# Side-chain swaps in a nanobody against a Mycobacteriaceae amidohydrolase

The target was an amidohydrolase from Mycobacteriaceae, possibly a single domain of it: MTVGIGLAGVHVLRGRDEGDSFQQGYELGRRVVHLVEDGTSPQTACETMVWADQIGRGARYSRAEVQARTAGCLEAVSDVTER

The starting binder was a 126-residue nanobody (VHH): DVQLVESGGGLVQAGGSLRLSCAASGFTVSSAIMYWGRQAPGKGREWVSGIGPGGSIIAYASSVKGRFTISRDNAKNTLYLQMNNLKPEDTALYYCVKVVNIEDALIYGPDASNYWGQGTQVTVSS

Predicted starting complex, target first:
Amino acid sequence: MTVGIGLAGVHVLRGRDEGDSFQQGYELGRRVVHLVEDGTSPQTACETMVWADQIGRGARYSRAEVQARTAGCLEAVSDVTER
Amino acid sequence: DVQLVESGGGLVQAGGSLRLSCAASGFTVSSAIMYWGRQAPGKGREWVSGIGPGGSIIAYASSVKGRFTISRDNAKNTLYLQMNNLKPEDTALYYCVKVVNIEDALIYGPDASNYWGQGTQVTVSS
Repeated sequence: MTVGIGLAGVHVLRGRDEGDSFQQGYELGRRVVHLVEDGTSPQTACETMVWADQIGRGARYSRAEVQARTAGCLEAVSDVTER
Repeated sequence: DVQLVESGGGLVQAGGSLRLSCAASGFTVSSAIMYWGRQAPGKGREWVSGIGPGGSIIAYASSVKGRFTISRDNAKNTLYLQMNNLKPEDTALYYCVKVVNIEDALIYGPDASNYWGQGTQVTVSS
């Protein structure tokens, strides 16, 4: 079982919920790249996708978790669209 | 002024279908984040289905996925909810919502401050 990587090892989690939230957002971000390439702002695409995911999960998240999910999504979009 | 007027509710037997409509004015439905919510007697409000600007991001609560379909007609500025295979637990007041602030909607859920209509009652008899 792989629990993380690198010499910093366990980046998990001082805001552990926030760290998991960032990664969840990152995974969502790869799903909205087409919208960004078609002219939707990254912020709008990511907020909308995070919201759609919360509807599907039936989940309520703290402000910090929401912000982390959005930030993760934005990072993924940036990584794919090569800044 | 933003207005949302729901219609299409009624009494239907379990297994039946209804189509709800939400006629919007004061804004363009295709440029907004919108959703259908519902509230059963004595219960909290819940998200049912949402649609983002442009229409390419669509979501459903797990309890309705596969049975309900959200759509819109931009020419009529109207949001729809097609409800199939209705169950008694779908009985609720259904309302459509225009999201004002997406961050607040994310945090507070169906209780966030938004524009919403008066609702249309759906009652599913067993």

The site was largely helical and centred on the target's Trp51, which met the binder's Ile33, Tyr35, Trp47, Ile102 and Leu106. The binder's CDR2 covered a mostly nonpolar patch including Leu35, Met49, Ala52 and Ile55, while CDR3 reached the target's charged Glu47, Arg60 and Arg63. Numbering is sequential along each chain, with no antibody scheme applied.

Every structure and binding effect described here is a computed prediction, not a measurement. Each design was made from the parent, the best sequence up to that point, and its swaps were kept only if it ranked higher.

## 1. Binder positions 50 and 57

This design put tyrosine in place of Gly50 and histidine in place of Ile57, both in CDR2. Gly50 had grazed the target's Trp51 and Ile55, and Ile57 had rested against Leu35, Thr48 and Met49. Benchmarked against the parent, the variant ranked far lower for predicted binding and could not be placed reliably on the target. Tyrosine may have lacked room, or polar histidine may have suited the greasy patch poorly.

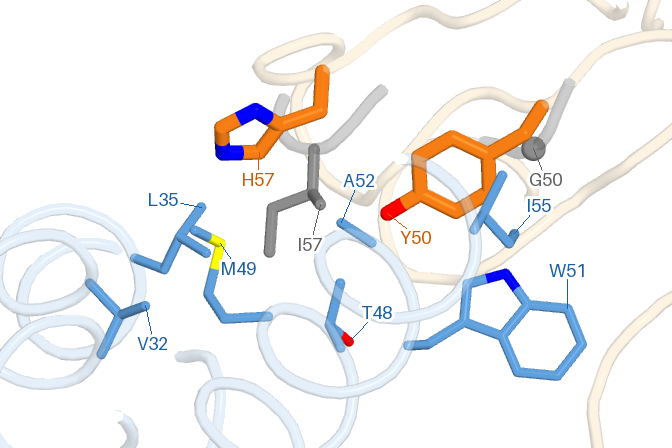
Histidine in place of Ile57 and tyrosine in place of Gly50, near the target's Leu35, Met49, Trp51 and Ile55, with old side chains gray, new ones orange and target residues blue. Only one of the repeated predictions is pictured each time, with dashes for its possible hydrogen bonds; the text goes by what most predictions agree on, which may be fewer bonds.

## 2. Binder position 108

Serine went in place of Tyr108 in CDR3, whose backbone had hydrogen-bonded to the target's Arg60. Upon this swap, the complex was predicted to form about as readily, and the parent stayed. Serine kept the backbone bond, suggesting that the aromatic ring was dispensable.

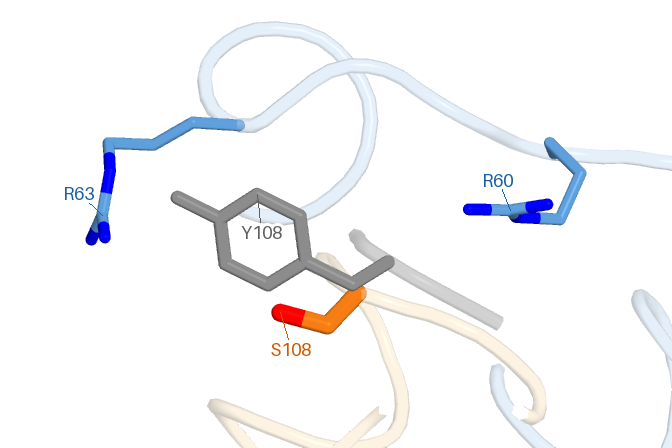
Serine in place of Tyr108, with the target's Arg60 and Arg63.

## 3. Binder position 102

The swap was serine in place of Ile102, a CDR3 residue lying against the target's Glu47 and Trp51. Predicted binding afterwards was far weaker, with no dependable pose. A small polar side chain probably could not replace the hydrocarbon surface that isoleucine offered the tryptophan ring.

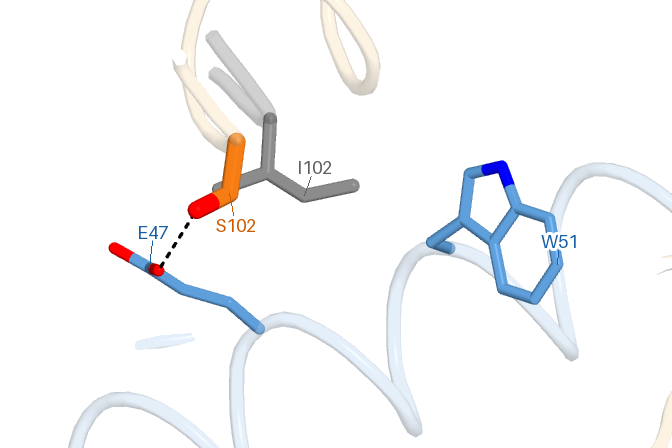
Serine in place of Ile102, with the target's Glu47 and Trp51.

## 4. Binder positions 30 and 100

This design had glycine in place of Ser30 in CDR1 and threonine in place of Val100 in CDR3. Neither original residue had touched the target consistently. Benchmarked against the parent, it ranked about equally for predicted binding and was not kept. The new residues made no lasting contact either, which likely explains the indifference.

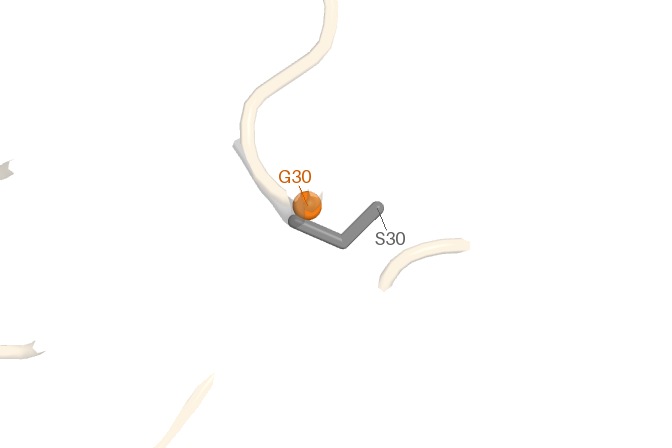
Glycine in place of Ser30, with no target residue close enough to draw.

## 5. Binder positions 33 and 103

Arginine went in place of both Ile33 in CDR1 and Glu103 in CDR3. Ile33 had leaned on the target's Trp51, while Glu103 had formed a salt bridge with Arg63 and a hydrogen bond with Gln67. Upon these swaps, the modelled complex formed more readily, and this design became the parent.

Arg33 still lay against Trp51 and added a hydrogen bond to the target's Thr48. Arg103 gave up both of glutamate's bonds and only brushed the target's Glu47. Contact with Trp51 was also gained by the binder's Val99 and lost by its Trp47. Arginine can cover an aromatic ring while donating hydrogen bonds, a plausible advantage at position 33, but this design could not apportion the gain between the swaps.

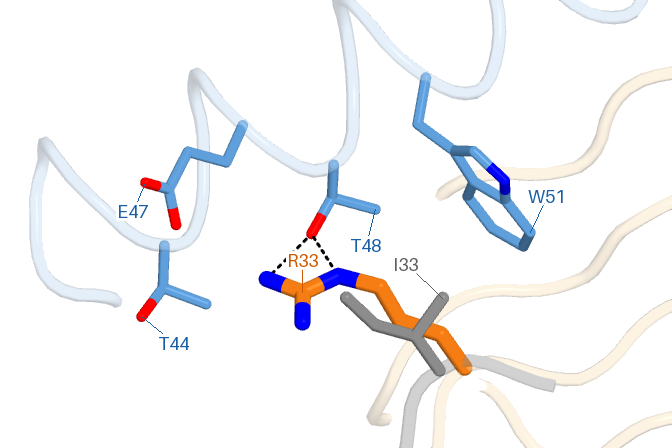
Arginine in place of Ile33, with the target's Thr44, Glu47, Thr48 and Trp51.

## 6. Binder positions 56 and 110

The swaps were asparagine in place of Ser56 in CDR2 and valine in place of Pro110 in CDR3. Ser56 had sat against the target's Leu35, and Pro110 had lightly touched Arg60. Binding after the pair was predicted to be far weaker, and the pose was uncertain. Losing proline's rigidity might have unsettled CDR3, though this design alone could not implicate either swap.

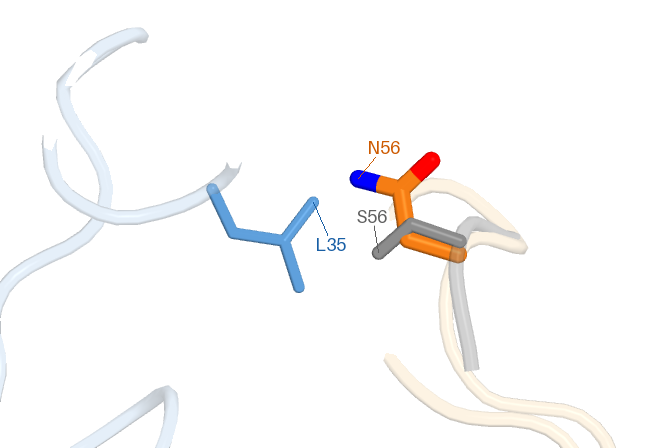
Asparagine in place of Ser56 beside the target's Leu35, with the variant laid onto the parent's pose.

## 7. Binder position 109

Histidine went in place of Gly109, a CDR3 residue at the fringe of the target's Arg60. Benchmarked against the parent, the variant ranked far lower for predicted binding, and no trustworthy pose emerged. The loop may have needed glycine's backbone freedom, or had no space for a ring.

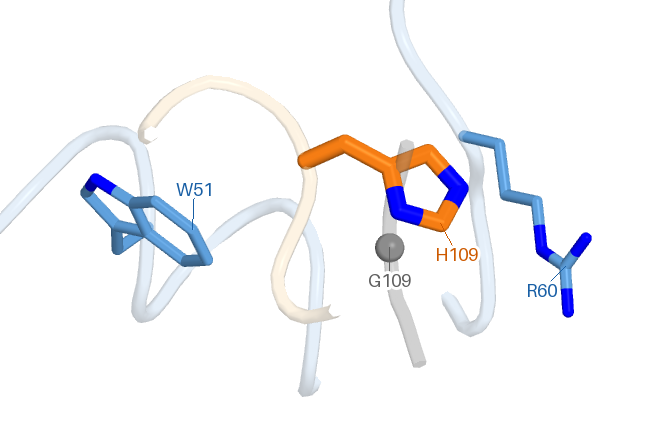
Histidine in place of Gly109, with the target's Trp51 and Arg60.

## 8. Binder position 113

This design put proline in place of Ser113, a CDR3 residue with no persistent target contact. Upon the swap, the complex was expected to form more readily, and Pro113 passed into the new parent. Proline also stayed off the target, so contacts did not explain the gain. It may have stiffened the loop in a useful shape.

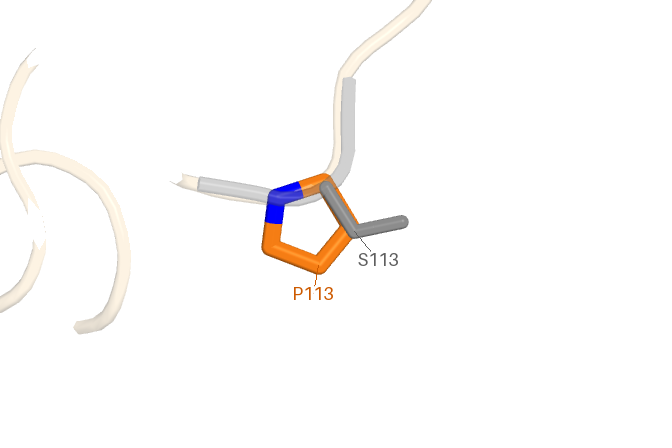
Proline in place of Ser113, with no target residue close enough to draw.

## 9. Binder position 56

Asparagine went in place of Ser56, this time alone, at the CDR2 contact with the target's Leu35. Computed binding afterwards was about the same, and the parent stayed. Asparagine preserved the contact. That pointed to valine at 110 as the likelier problem in design 6, although the parent had since acquired Pro113.

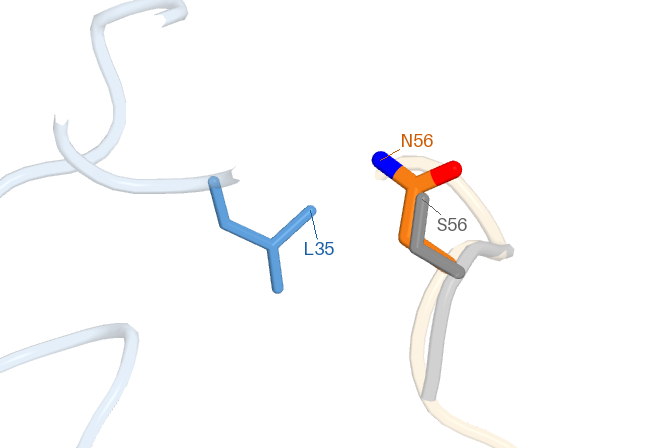
Asparagine in place of Ser56, with the target's Leu35.

## 10. Binder position 114

The swap was aspartate in place of Asn114 in CDR3, which had made no regular contact with the target. Benchmarked against the parent, the variant ranked higher for predicted binding and replaced it. Asp114 made no steady contact either, but the binder's framework Trp47 now reached the target's Gly58. The benefit was probably indirect, perhaps through charge or loop shape.

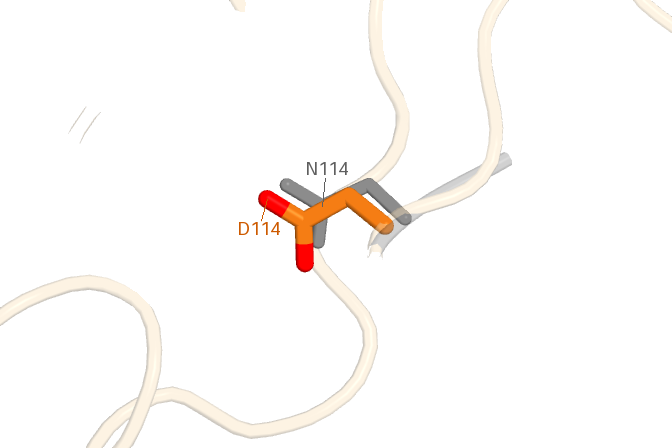
Aspartate in place of Asn114, with no target residue close enough to draw.

## 11. Binder position 33

Glycine went in place of Arg33, which had bonded to the target's Thr48 and covered Trp51. Upon this swap, the modelled complex formed less readily. Glycine lost the hydrogen bond and scarcely reached Trp51.

CDR3 also lost three links to the target: Leu106's backbone bond to Gln54, Ile107's contact with Arg63, and a salt bridge that the parent's Asp111 had made with Arg60. New contacts from the binder's Trp47 and Pro110 to Arg60, and from Leu106 to Glu47, apparently did not compensate.

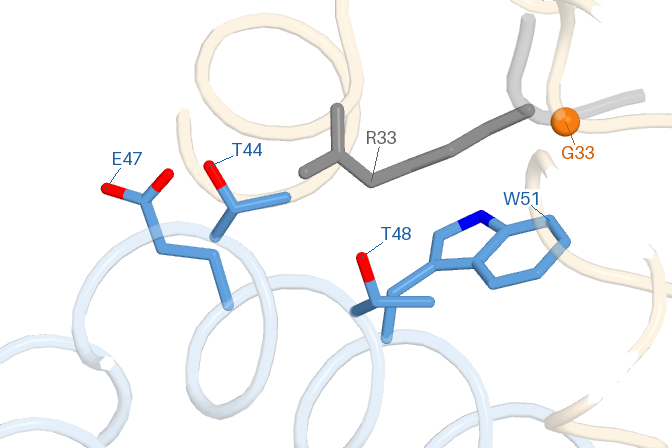
Glycine in place of Arg33, with the target's Glu47, Thr48 and Trp51.

## 12. Binder positions 51 and 102

Leucine went in place of both Ile51 in CDR2 and Ile102 in CDR3. The first had skimmed the target's Trp51, and the second had pressed against Glu47 and Trp51. Predicted binding after these swaps was weaker.

Both leucines kept those contacts, and Leu102 added the target's Thr48. The binder's Trp47 gained Arg60, and its Arg103 and Leu106 settled against Glu47, but its Ser56 left Leu35. Altered branching may have shifted the fit, though neither swap was isolated.

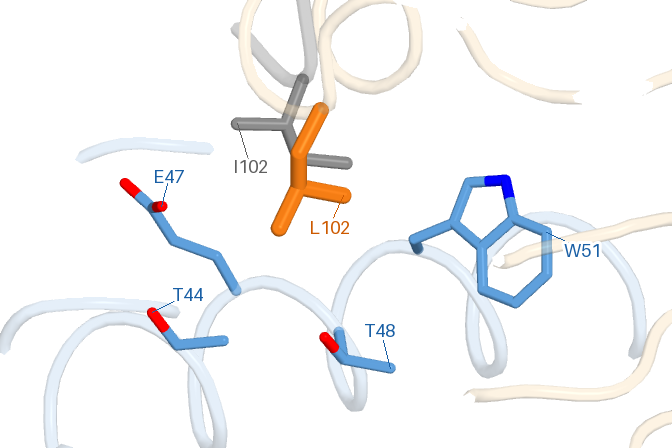
Leucine in place of Ile102, with the target's Glu47, Thr48 and Trp51.

## 13. Binder position 33

This design had serine in place of Arg33, the residue bridging the target's Thr48 and Trp51. Benchmarked against the parent, it ranked lower for predicted binding. Serine still met Trp51, and the binder's Trp47 picked up Arg60, but the Thr48 bond was gone. Serine was presumably too short to make it.

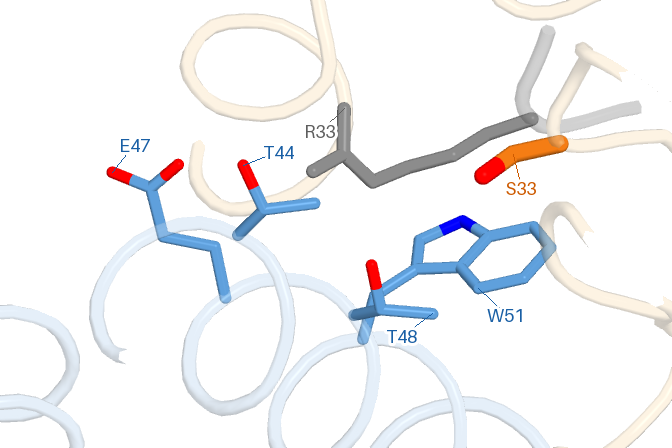
Serine in place of Arg33, with the target's Thr48 and Trp51.

## 14. Binder position 108

Lysine went in place of Tyr108, whose backbone had held the target's Arg60. Upon this swap, the complex was predicted to form far less readily. The pose moved and Lys108 had no stable contact. The binder's Arg33, Trp47 and Ile102 lost the target's Thr48, Gly58 and Glu47, respectively. Since serine had been tolerated in design 2, repulsion from the target's Arg60 and Arg63 was a likelier cause than loss of the ring.

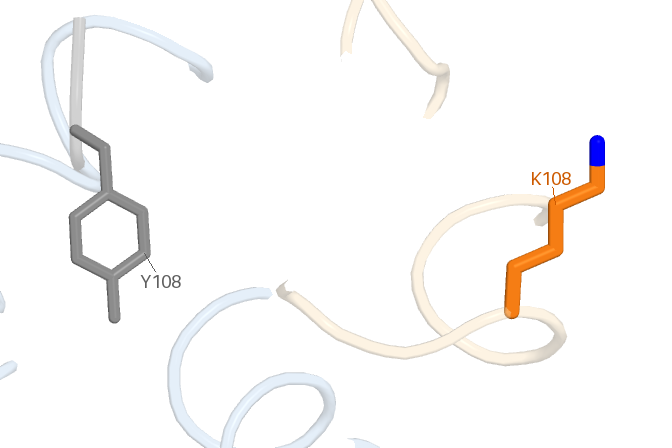
Lysine in place of Tyr108, with the old binder laid onto the new pose and no target residue close enough to draw.

## 15. Binder positions 30 and 33

The swaps were glycine in place of Ser30, which had stood clear of the target, and isoleucine in place of Arg33, which had engaged Thr48 and Trp51. Binding afterwards was expected to be weaker.

Gly30 stayed clear, and Ile33 touched Trp51 without bonding to Thr48. The binder's Leu106 and Pro110 gained Glu47 and Arg60, respectively, but its Trp47 lost Gly58, Val99 lost Trp51, and Asp111 lost its salt bridge. As Gly30 had seemed harmless in design 4, the return to the starting isoleucine was the likelier cause.

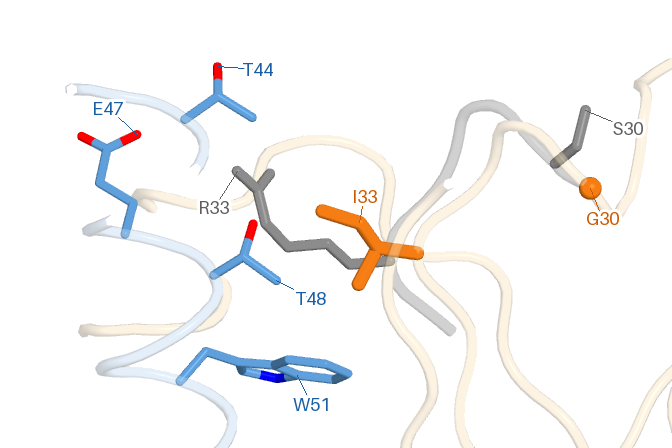
Isoleucine in place of Arg33 and glycine in place of Ser30, with the target's Thr48 and Trp51.

## 16. Binder position 111

Glutamine went in place of Asp111, the CDR3 salt-bridge partner of the target's Arg60. Benchmarked against the parent, the variant ranked far lower for predicted binding, with no convincing pose. Glutamine can hydrogen-bond but is neutral and longer, so the charge pair probably helped anchor the loop.

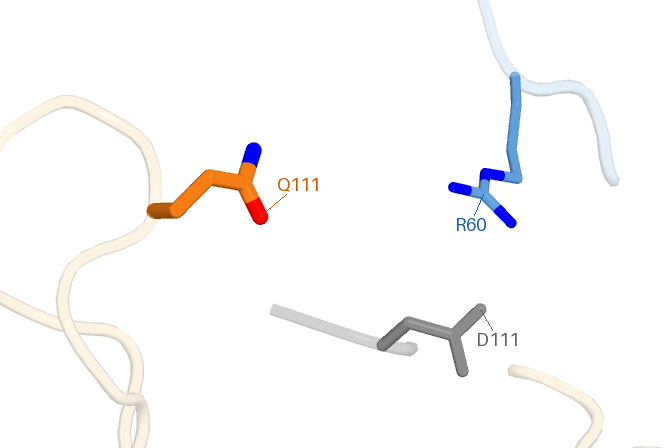
Glutamine in place of Asp111 beside the target's Arg60, with the variant laid onto the parent's pose.

## 17. Binder positions 30 and 33

This design combined glycine in place of Ser30, away from the interface, with valine in place of Arg33, against the target's Thr48 and Trp51. Upon these swaps, the modelled complex formed far less readily.

Gly30 remained out of contact, and valine met Trp51 but could not bond to Thr48. The binder's Val99 left Trp51, its Trp47 traded Gly58 for Arg60, and its Arg103 and Leu106 moved against Glu47. The missing hydrogen bond fitted every replacement of Arg33, but the contacts did not explain this steeper drop.

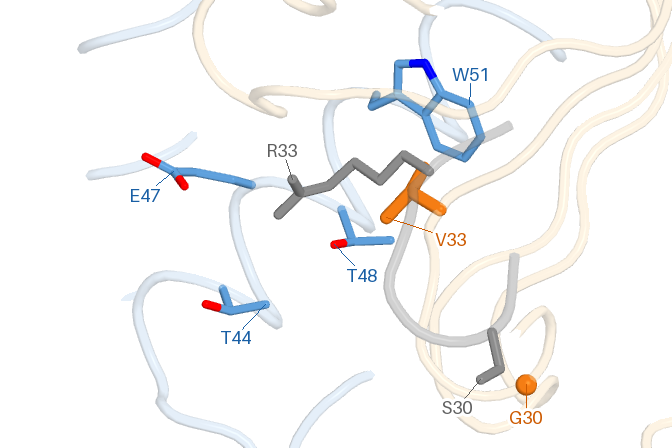
Valine in place of Arg33 and glycine in place of Ser30, with the target's Thr48 and Trp51.

## 18. Binder positions 53 and 108

Glutamine went in place of Pro53 in CDR2, which had just touched the target's Thr48, and phenylalanine in place of Tyr108, backbone-bonded to Arg60. Predicted binding after the pair was far weaker, and the pose could not be settled. Losing proline may have loosened CDR2, or the hydroxyl shared by tyrosine and serine may have mattered at 108. The two effects were not separated.

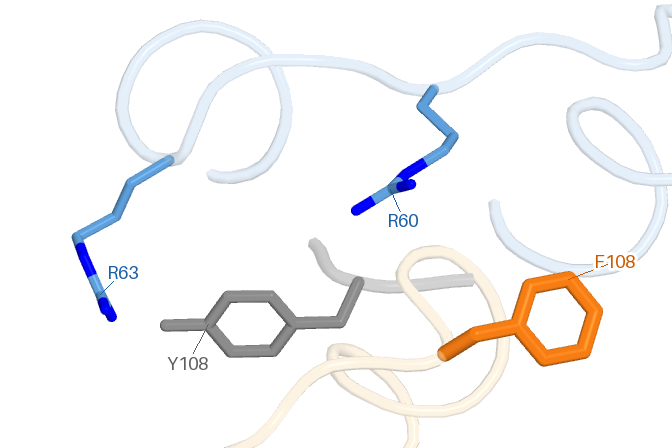
Phenylalanine in place of Tyr108 near the target's Arg60 and Arg63, with the variant laid onto the parent's pose.

## What the predictions favored

The best overall was design 10, with arginine in place of Ile33 and Glu103, proline in place of Ser113, and aspartate in place of Asn114. It ranked far above the start for predicted binding, with a confidently modelled interface.

Its sequence was: DVQLVESGGGLVQAGGSLRLSCAASGFTVSSARMYWGRQAPGKGREWVSGIGPGGSIIAYASSVKGRFTISRDNAKNTLYLQMNNLKPEDTALYYCVKVVNIRDALIYGPDAPDYWGQGTQVTVSS

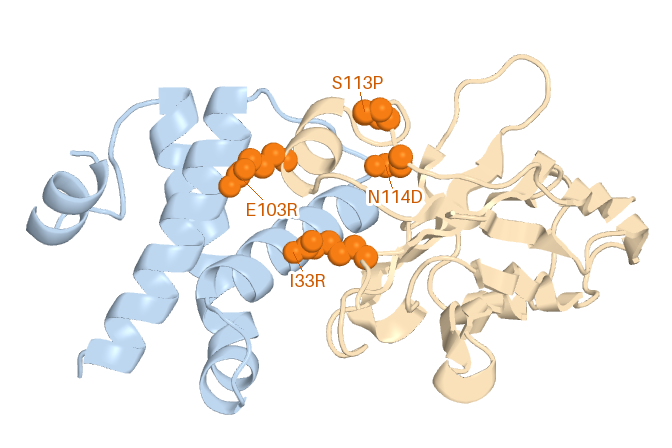
The final complex, with the target pale blue, the binder pale orange and side chains that differ from the start as orange spheres.

The predictions favored surrounding the target's Trp51 with the binder's Arg33, Tyr35, Val99, Ile102 and Leu106. Position 33 did best with arginine, long enough to cover the ring and bond to Thr48, and position 102 with nonpolar bulk. The binder's Trp47, Ile57 and Ala59 supplied nonpolar surface for the patch spanning the target's Leu35 and Ile55, although none was swapped alone.

At the target's Arg60, the models favored an acidic side chain at binder position 111 and a backbone hydrogen bond from 108, where tyrosine or serine served. The backbone of the binder's Leu106 added a bond to Gln54. Away from the contact surface, Pro113 and Asp114 each helped, probably indirectly.

The predictions argued against shorter, uncharged residues at binder position 33, serine at 102, lysine at 108, histidine at 109 and glutamine at 111. On weaker evidence from paired swaps, they also favored leaving the binder's Gly50, Ile51, Pro53, Ile57 and Pro110 unchanged.